# Side-chain swaps in a minibinder against 2-ODD-C23.2

The target is homoarginine-6-hydroxylase 2-ODD-C23.2 from Arabidopsis thaliana.

Target sequence: MVIYHRKVVFTYVRAKRFYHFLNIEMVTDFKSLLPVIDISPLLAKCDDFDMAEDAGVVEVVGKLDRACRDVGFFYVIGHGISDDLINKVKEMTHQFFELPYEEKLKIKITPTAGYRGYQRIGVNFTSGKQDMHEAIDCYREFKQGKHGDIGKVLEGPNQWPGNPQEYKDLMEKYIKLCTDLSRNILRGISLALGGSPYEFEGKMLRDPFWVMRIIGYPGVNQENVIGCGAHTDYGLLTLINQDDDKTALQVKNVDGDWIPAIPIPGSFICNIGDMLTILSNGVYQSTLHKVINNSPKYRVCVAFFYETNFEAEVEPLDIFKEKHPRKETSQVAKRVVYGQHLINKVLTTFANLVENS

Starting binder: DELVKYLIEFAEELLKEAEELIKNGDLEEAIKAAEWLLLEVKYLIFLARMLMEQGDLEAARRLLQLATELINLAQEIVDLALKLNPDSEEAKRLLEEVKKLIDRLEQLLEEIKN

This is the structural model for those sequences.
């Protein structure tokens, strides 16, 4: 009994000190490693009207500012989501992807399913052209008619696997926790930009849309197989829950070098997206990243995308234009209609999927 | 000044939206609107504190008076929700938040008088 308790305590203390040491080293050398940020002081105060003045919050906000100005990617620890839940999400996802192909097709992506469901990218048995990942696409559900003709394309429920039976309930719980976590991180980011905590919770942002991609990367016998090509994310913030035993995600730093995002058990990888770049008046830049697979083992990645309101017309927020004025006007789209952009991407992706069948 | 006017107009729109949801009997959406009313109250308090630090006490007072109107409406929604479903954990949580925000508003309004 005593020996078991001491071993558990020793393991916890060692892991915490390792994360702390790694975080200090990452802050010192942004060119080589991603920052590790313990956000527990932020979460402890994020609902308090005096949060901006709390010393712990101020420290986290400073780390968020440096990470977002530099690489735009960081690990999040102290997030309050249990290791058991994070791991069960991945375990049940592994179980679904291990099912026979015909079982996975029962929830296949179709227009009548609102472009929600399972997809296998590439042609079904044609030689040489096979997408190196499979996925389940999920979107926030909304009442019929809420988003007009544009939103009609995505109306309807998500197609959750029936096997494992608990998958839907688990993922809906996980989505709520990720939504809350993302909102709280964005309060820290709002403070980092010099605004109130709530600048990303205004009229066009307070009812966020979300996207979830549940991705399986089959094992490969070759080196440097592209699982996902270089891209930036569209929304505000992405939370990545990935298998802990493989390094496949690569992130482009400010010097143009690709650096690996080495998995840290119990953490999320967090990155900023294109809408945050626009809203911040370009102070924070979304970051190119890709997935390169070198492992014979199957790898799961569950990506949660925190977005704007579906109908949002996204432009730089006035407070950030005032606090961070730019002499050179960005030539990136000055105003973006989020929902239209999403639908265009969904339709293009599906058309390409059909074409390659 | 122009910012204060804009914020007042925005808060009035939010009041109208919440009143319509109550009239239509959509209680789940009305509870969600109450959450958004409380979020706006927190934002107004933050801005009022900034205006107080800058010495613009009249603008701060106007924002706090508006925040008081929003929180009173949110409290009405929460009270109705608890009357219809006394076991609502969402409504119970919102009621506690309302109490905390009322105390904070009263504190700030007293600070302006001094």
């Amino acid at each position: 009994m005593v020996i078991y308790h001491r071993k558990v305590v020793f393991t916890y203390v060692r892991a915490k000190r390792f994360y702390h040491f790694l975080n200090i080293e990452m802050v010192t050398d942004f060119k080589s490693l991603l920052p590790v940020i313990d956000i527990s002081p932020l979460l402890a105060k994020c609902d308090d009207f005096d949060m901006a003045e709390d010393a712990g919050v101020v420290e986290v906000v400073g780390k968020l500012d440096r990470a977002c100005r530099d690489v735009g990617f960081f690990y999040v620890i102290g997030h309050g989501i249990s290791d058991d839940l994070i791991n069960k999400v991945k375990e049940m996802t592994h179980q679904f992807f291990e099912l026979p192909y015909e079982e996975k097709l029962k929830i296949k992506i179709t227009p009548t399913a609102g472009y929600r469901g399972y997809q296998r990218i590439g042609v079904n048995f044609t030689s040489g052209k096979q997408d190196m990942h499979e996925a389940i696409d999920c979107y926030r559900e909304f009442k019929q008619g809420k988003h007009g003709d544009i939103g009609k394309v995505l109306e309807g429920p998500n197609q959750w696997p029936g096997n494992p039976q608990e998958y839907k309930d688990l993922m809906e719980k996980y989505i709520k926790l990720c939504t809350d976590l993302s909102r709280n991180i964005l309060r820290g980011i709002s403070l980092a930009l010099g605004g109130s905590p709530y600048e990303f919770e205004g009229k066009m942002l307070r009812d966020p849309f979300w996207v979830m991609r549940i991705i399986g990367y089959p094992g490969v016998n070759q080196e440097n197989v592209i699982g996902c090509g270089a891209h930036t994310d569209y929304g505000l913030l992405t939370l990545i829950n990935q298998d802990d035993d493989k390094t496949a995600l690569q992130v482009k730093n400010v010097d143009g070098d690709w650096i690996p995002a080495i998995p840290i058990p119990g953490s999320f990888i967090c990155n900023i997206g294109d809408m945050l770049t626009i809203l911040s008046n370009g102070v924070y830049q979304s970051t190119l990243h890709k997935v390169i697979n070198n492992s014979p083992k199957y790898r799961v990645c569950v990506a949660f995308f925190y977005e704007t309101n579906f109908e949002a017309e996204v432009e730089p927020l006035d407070i950030f234009k005032e606090k961070h004025p730019r002499k050179e006007t960005s030539q990136v789209a000055k105003r973006v209609v989020y929902g239209q952009h999403l639908i265009n991407k969904v339709l293009t992706t599906f058309a390409n999927l059909v074409e390659n069948s | 000044d122009e910012l204060v006017k804009y914020l007042i107009e925005f808060a009035e729109e939010l009041l109208k939206e919440a009143e319509e949801l109550i009239k239509n009997g959509d209680l789940e959406e009305a509870i969600k609107a109450a959450e958004w009313l409380l979020l706006e109250v927190k934002y107004l308090i933050f801005l009022a504190r900034m205006l107080m630090e800058q010495g613009d006490l009249e603008a701060a007072r106007r924002l706090l008076q508006l925040a008081t109107e929003l929180i009173n409406l949110a409290q009405e929604i929460v009270d109705l929700a608890l009357k219809l479903n006394p076991d609502s954990e969402e409504a119970k949580r919102l009621l506690e938040e309302v109490k905390k925000l009322i105390d904070r508003l009263e504190q700030l309004l007293e600070e302006i008088k001094n």

All structures and outcomes here are computed predictions, untested by experiment.

## Round 1: W36D, F46H, R49H

One would expect this variant to bind far more weakly than the starting design. Before the swaps, all in helix 2, binder W36 lies against target R206 and D207, and binder F46 covers target S196 and P197. Binder R49 forms salt bridges with target D50 and E53 and hydrogen-bonds to the backbone of target F49.

The variant has no reliable placement on the target. Losing aromatic surface and a well-paired charge is a plausible cause, though no swap can be singled out. The starting design remains the incumbent, the best so far.

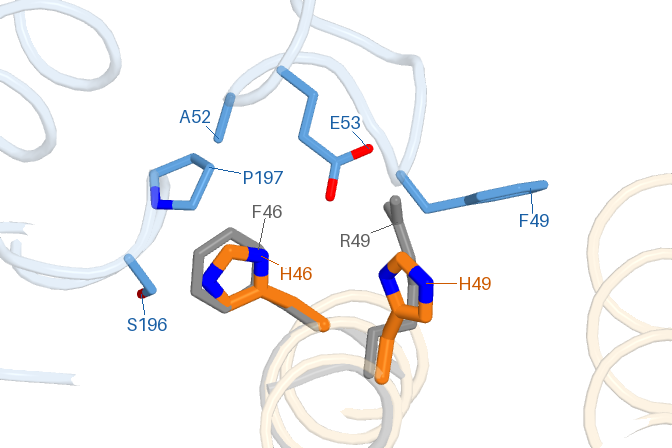
F46H and R49H near target F49, E53, S196 and P197, with the old binder overlaid on the new pose (old side chains gray, new ones orange, target residues blue). These views use one predicted model apiece and draw its polar contacts as dashes; the text goes by what most predictions agree on, which may be fewer bonds.

## Round 2: L3R, Y6R, F10W

This variant is predicted to bind more tightly than the incumbent. In helix 1, binder L3 and Y6 have no lasting partners, whereas the new R3 rests against target I319 and the new R6 pairs with target D318. Binder position 10 touches target K203 with either ring. Arginine's reach and charge seem to suit this acidic region, although the swaps are not tested separately. All three carry forward.

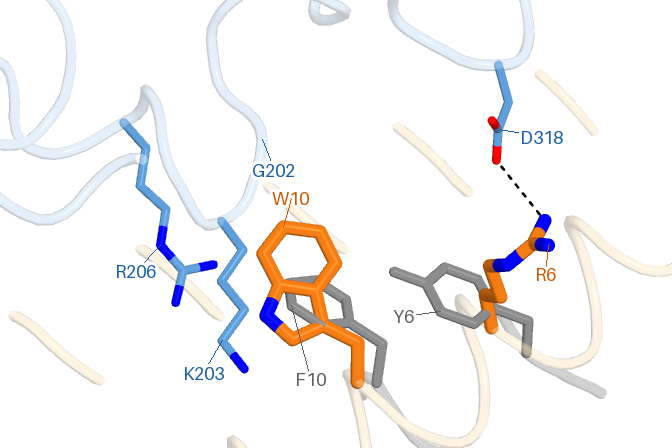
F10W and Y6R with target G202, K203, R206 and D318.

## Round 3: W10E, F46Q

With W10E and F46Q in place, predicted binding falls. Binder E10 still touches target K203. Binder F46 covers target G195, S196 and P197, while its glutamine replacement meets target F49, S196 and Y198 and hydrogen-bonds to the target F49 backbone. That bond and new salt bridges elsewhere may not repay the loss of the ring, but W10E could also contribute. The incumbent stays.

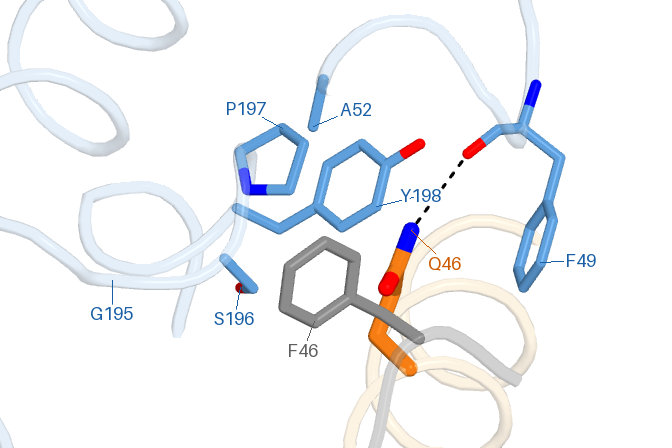
F46Q with target F49, A52 and G195 through Y198.

## Round 4: W10E, E17D, L47A

For this variant, binding is expected to persist roughly unchanged. Binder position 10 lets go of target K203, and binder Y43 slips off target E199. Binder positions 17 (helix 1) and 47 (helix 2) have no stable contact before or after. The tryptophan at position 10 thus looks dispensable. No swap is kept.

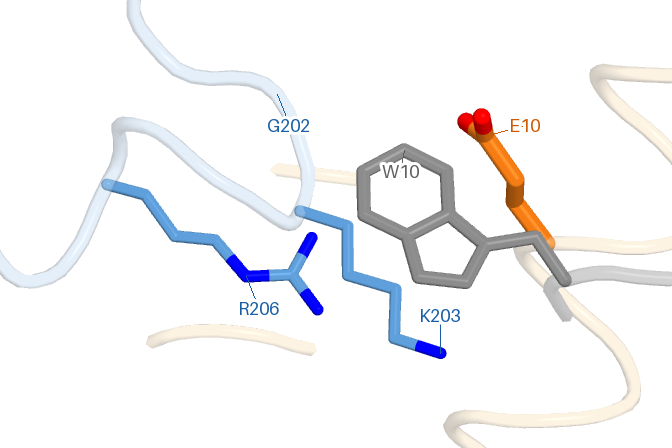
W10E with target G202, K203 and R206.

## Round 5: W10F, E40M, L47A

The takeaway for these swaps is that predicted binding deteriorates sharply. Of the replaced binder residues, only W10 steadily touches the target, at K203, and the variant's pose is too uncertain to read. The contacts do not explain so large a drop. The incumbent stands.

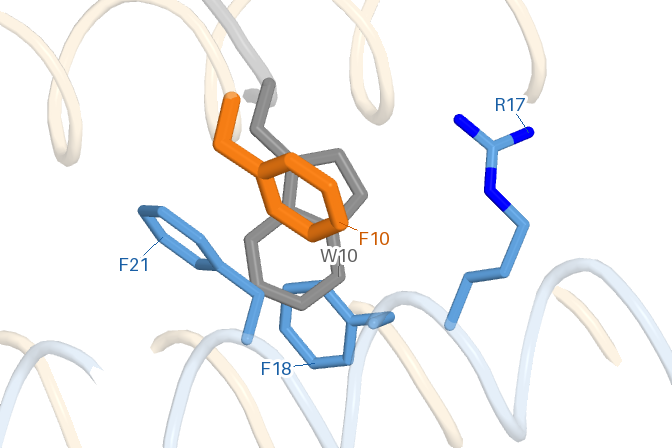
W10F with target R17, F18 and F21, the old binder overlaid on the new pose.

## Round 6: W10A, A30L, L47E

One would expect this variant to bind far more tightly than the incumbent. Binder A10 gives up the contact with target K203, and binder position 30, in helix 2, has no lasting partner either way. Binder E47 sits near target E199, a like-charge pairing that would normally repel.

These contacts do not explain the gain, but others might: binder R6 now lies against target D318 and pairs with target E322, and binder E17 pairs with target R206. Removing a bulky ring may let helix 1 settle better. All three swaps enter the incumbent.

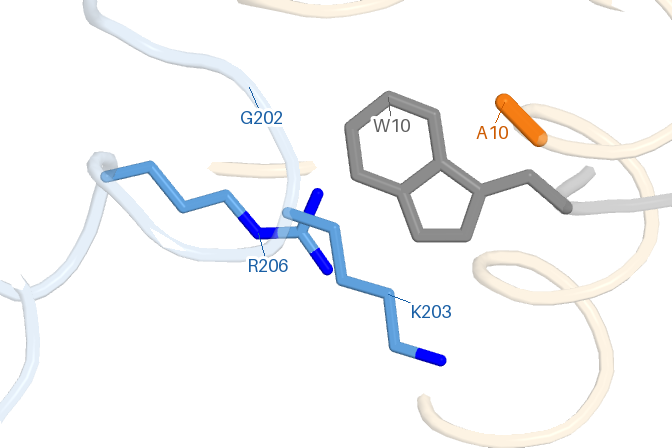
W10A with target G202, K203 and R206.

## Round 7: A10L, E47L

This variant is modelled as binding far less tightly than the incumbent. Binder L10 regains contact with target K203, and binder L47 removes the like charge near target E199. However, the contacts that binder R6 and E17 gain in round 6 disappear. This suggests that those contacts matter more than packing from position 10, though either swap could be responsible. Both are dropped.

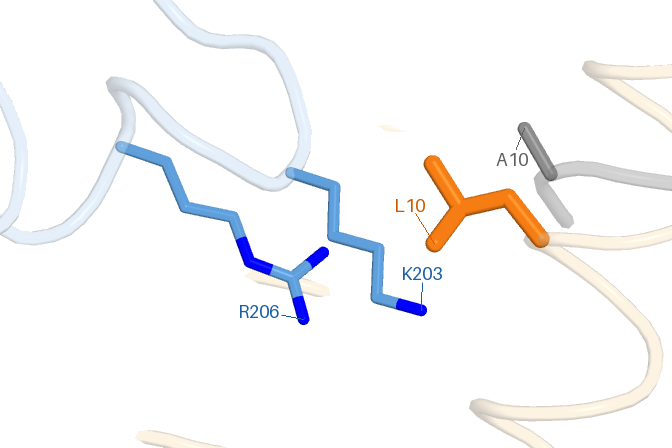
A10L with target K203 and R206.

## Round 8: A10R, L30A, E47A

With these swaps in place, computed binding falls steeply. None of the new side chains holds a target contact, and the like charge near target E199 is gone. Elsewhere, binder D26 loses its salt bridge to target K143, and binder W36 its hydrogen bond to the target R206 backbone. The harm may therefore be indirect, perhaps through a shift of helix 2. The incumbent is unchanged.

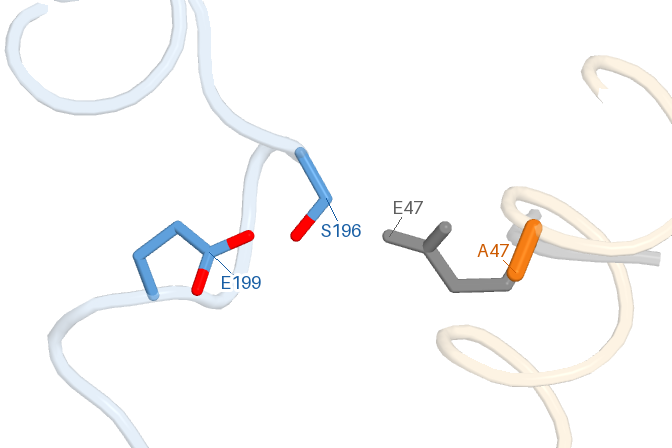
E47A with target S196 and E199.

## Round 9: Y43H

For the Y43H variant, binding is predicted to improve. In helix 2, binder Y43 lies against target S196, Y198 and E199 and hydrogen-bonds to the last. Histidine keeps the contact with target Y198 and bonds to target S196 instead. The smaller polar ring may fit this loop better, even though binder R49 and R104 lose their salt bridges to target D50. The swap carries forward.

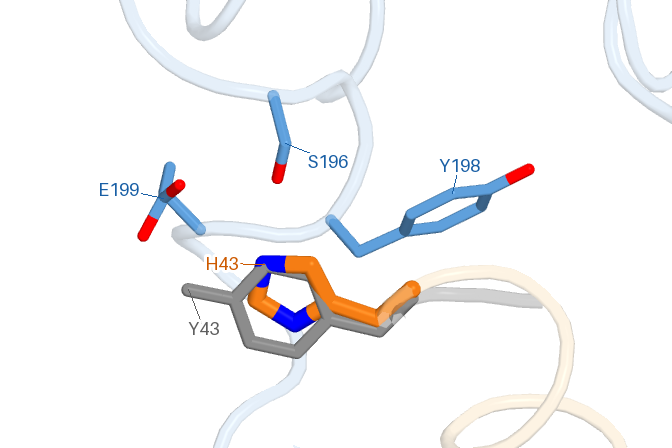
Y43H with target S196, Y198 and E199.

## Round 10: R3M

The takeaway for R3M is that predicted binding holds about steady. Binder R3 pairs with target E199 and touches target I319, while methionine does neither. Binder R6 also loses its bridge to target D318, and binder E17 switches from target R206 to K203. These pairings appear dispensable or replaceable here. The incumbent keeps R3.

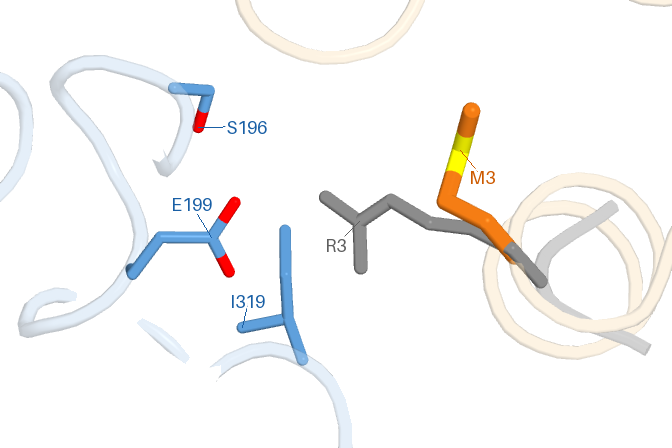
R3M with target S196, E199 and I319.

## Round 11: H43Y, L101A

One would expect this variant to bind about as tightly as the incumbent. Binder Y43 resumes its hydrogen bond to target E199, and the bridges to target D50 return. In helix 4, binder position 101 touches target F49 as either leucine or alanine. Given round 9, L101A may offset a cost of tyrosine, but the contacts do not settle this. Neither swap is kept.

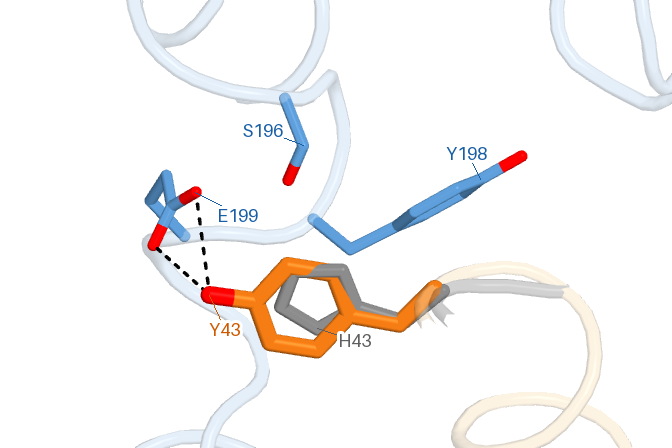
H43Y with target S196, Y198 and E199.

## Round 12: D1S, H43Y, E47Y

This variant is computed to bind slightly less tightly than the incumbent. Both new tyrosines touch target S196 and hydrogen-bond to target E199, replacing the histidine's bond to target S196 and the glutamate's like-charge pairing. Binder R3 leaves target E199 and I319 for E322, possibly crowded out by the rings. Binder position 1 has no stable contact either way. The incumbent stays.

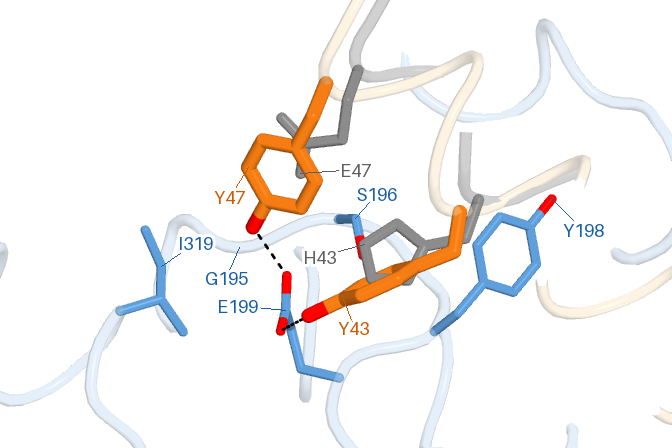
H43Y and E47Y with target S196, Y198, E199 and I319.

## Round 13: A10R, E47Y

With A10R and E47Y in place, predicted binding stays about level. Unlike alanine, binder R10 hydrogen-bonds to the target Y198 backbone. Binder Y47 replaces the like charge with bonds to target E199 and the target S196 backbone. Losses may cancel these gains: binder R3 parts from target E199, and binder R49 loses its bond to target F49. Neither swap is adopted.

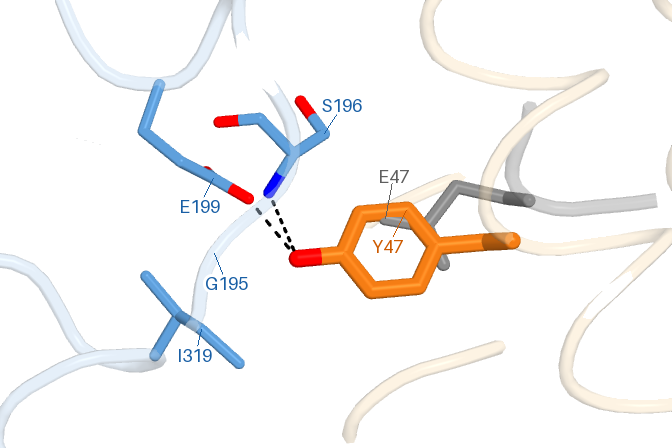
E47Y with target G195, S196, E199 and I319.

## Round 14: D1S, E40D

For this variant, binding is expected to deteriorate slightly. Binder position 1 again has no partner. In helix 2, binder D40 makes a salt bridge to target R206 that glutamate lacks, while binder E17 moves from target R206 to K203, so the acids may be competing. Binder R3 and R49 also lose the same links as in round 13. The incumbent stands.

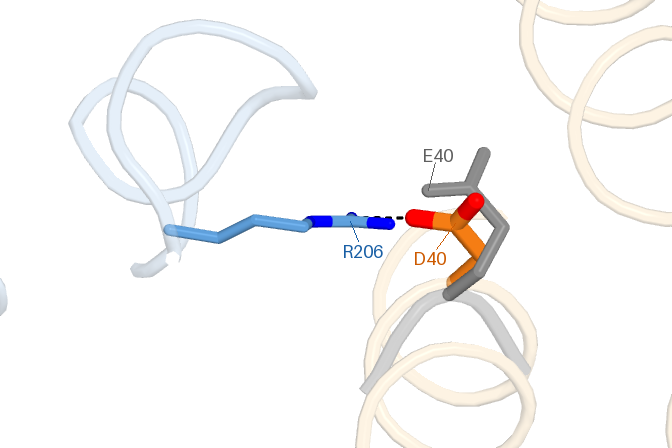
E40D with target R206.

## Final design

The best design is the round 9 incumbent, carrying L3R, Y6R, F10A, A30L, Y43H and L47E. It is predicted to bind far more tightly than the start, with a confidently modelled interface.

Final binder: DERVKRLIEAAEELLKEAEELIKNGDLEELIKAAEWLLLEVKHLIFEARMLMEQGDLEAARRLLQLATELINLAQEIVDLALKLNPDSEEAKRLLEEVKKLIDRLEQLLEEIKN

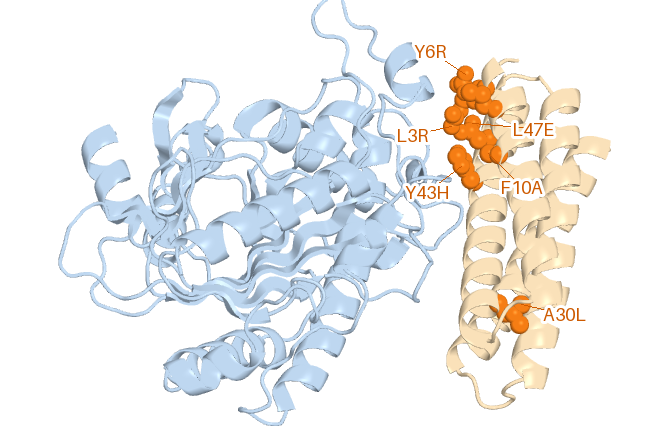
The final complex, with the target pale blue, the binder pale orange and side chains changed from the start as orange spheres.

## What the target wants

The predictions favor a binder whose helix 2 lays rings against the target's loops: W36 on target R206 and D207, F46 on target S196 and P197, and H43 on target Y198 with a hydrogen bond to target S196. Only the histidine's benefit is isolated. Binder I45 and L101 give target F49 nonpolar company.

Around this core, they favor complementary charges: binder R6 with target D318 and E322, binder R49 with target E53, and binder E13, E17 and D26 with target K203, R206 and K143, respectively. Binder R3 seems optional.

They also favor binder A10 together with E47, despite the nearby target E199, although R10 with Y47 does about as well. Changes to avoid are leucine at both positions, A10R combined with alanines at 30 and 47, and replacing binder W36, F46 and R49 at once. An extra hydrogen bond or salt bridge need not raise predicted affinity when existing ones are lost alongside it.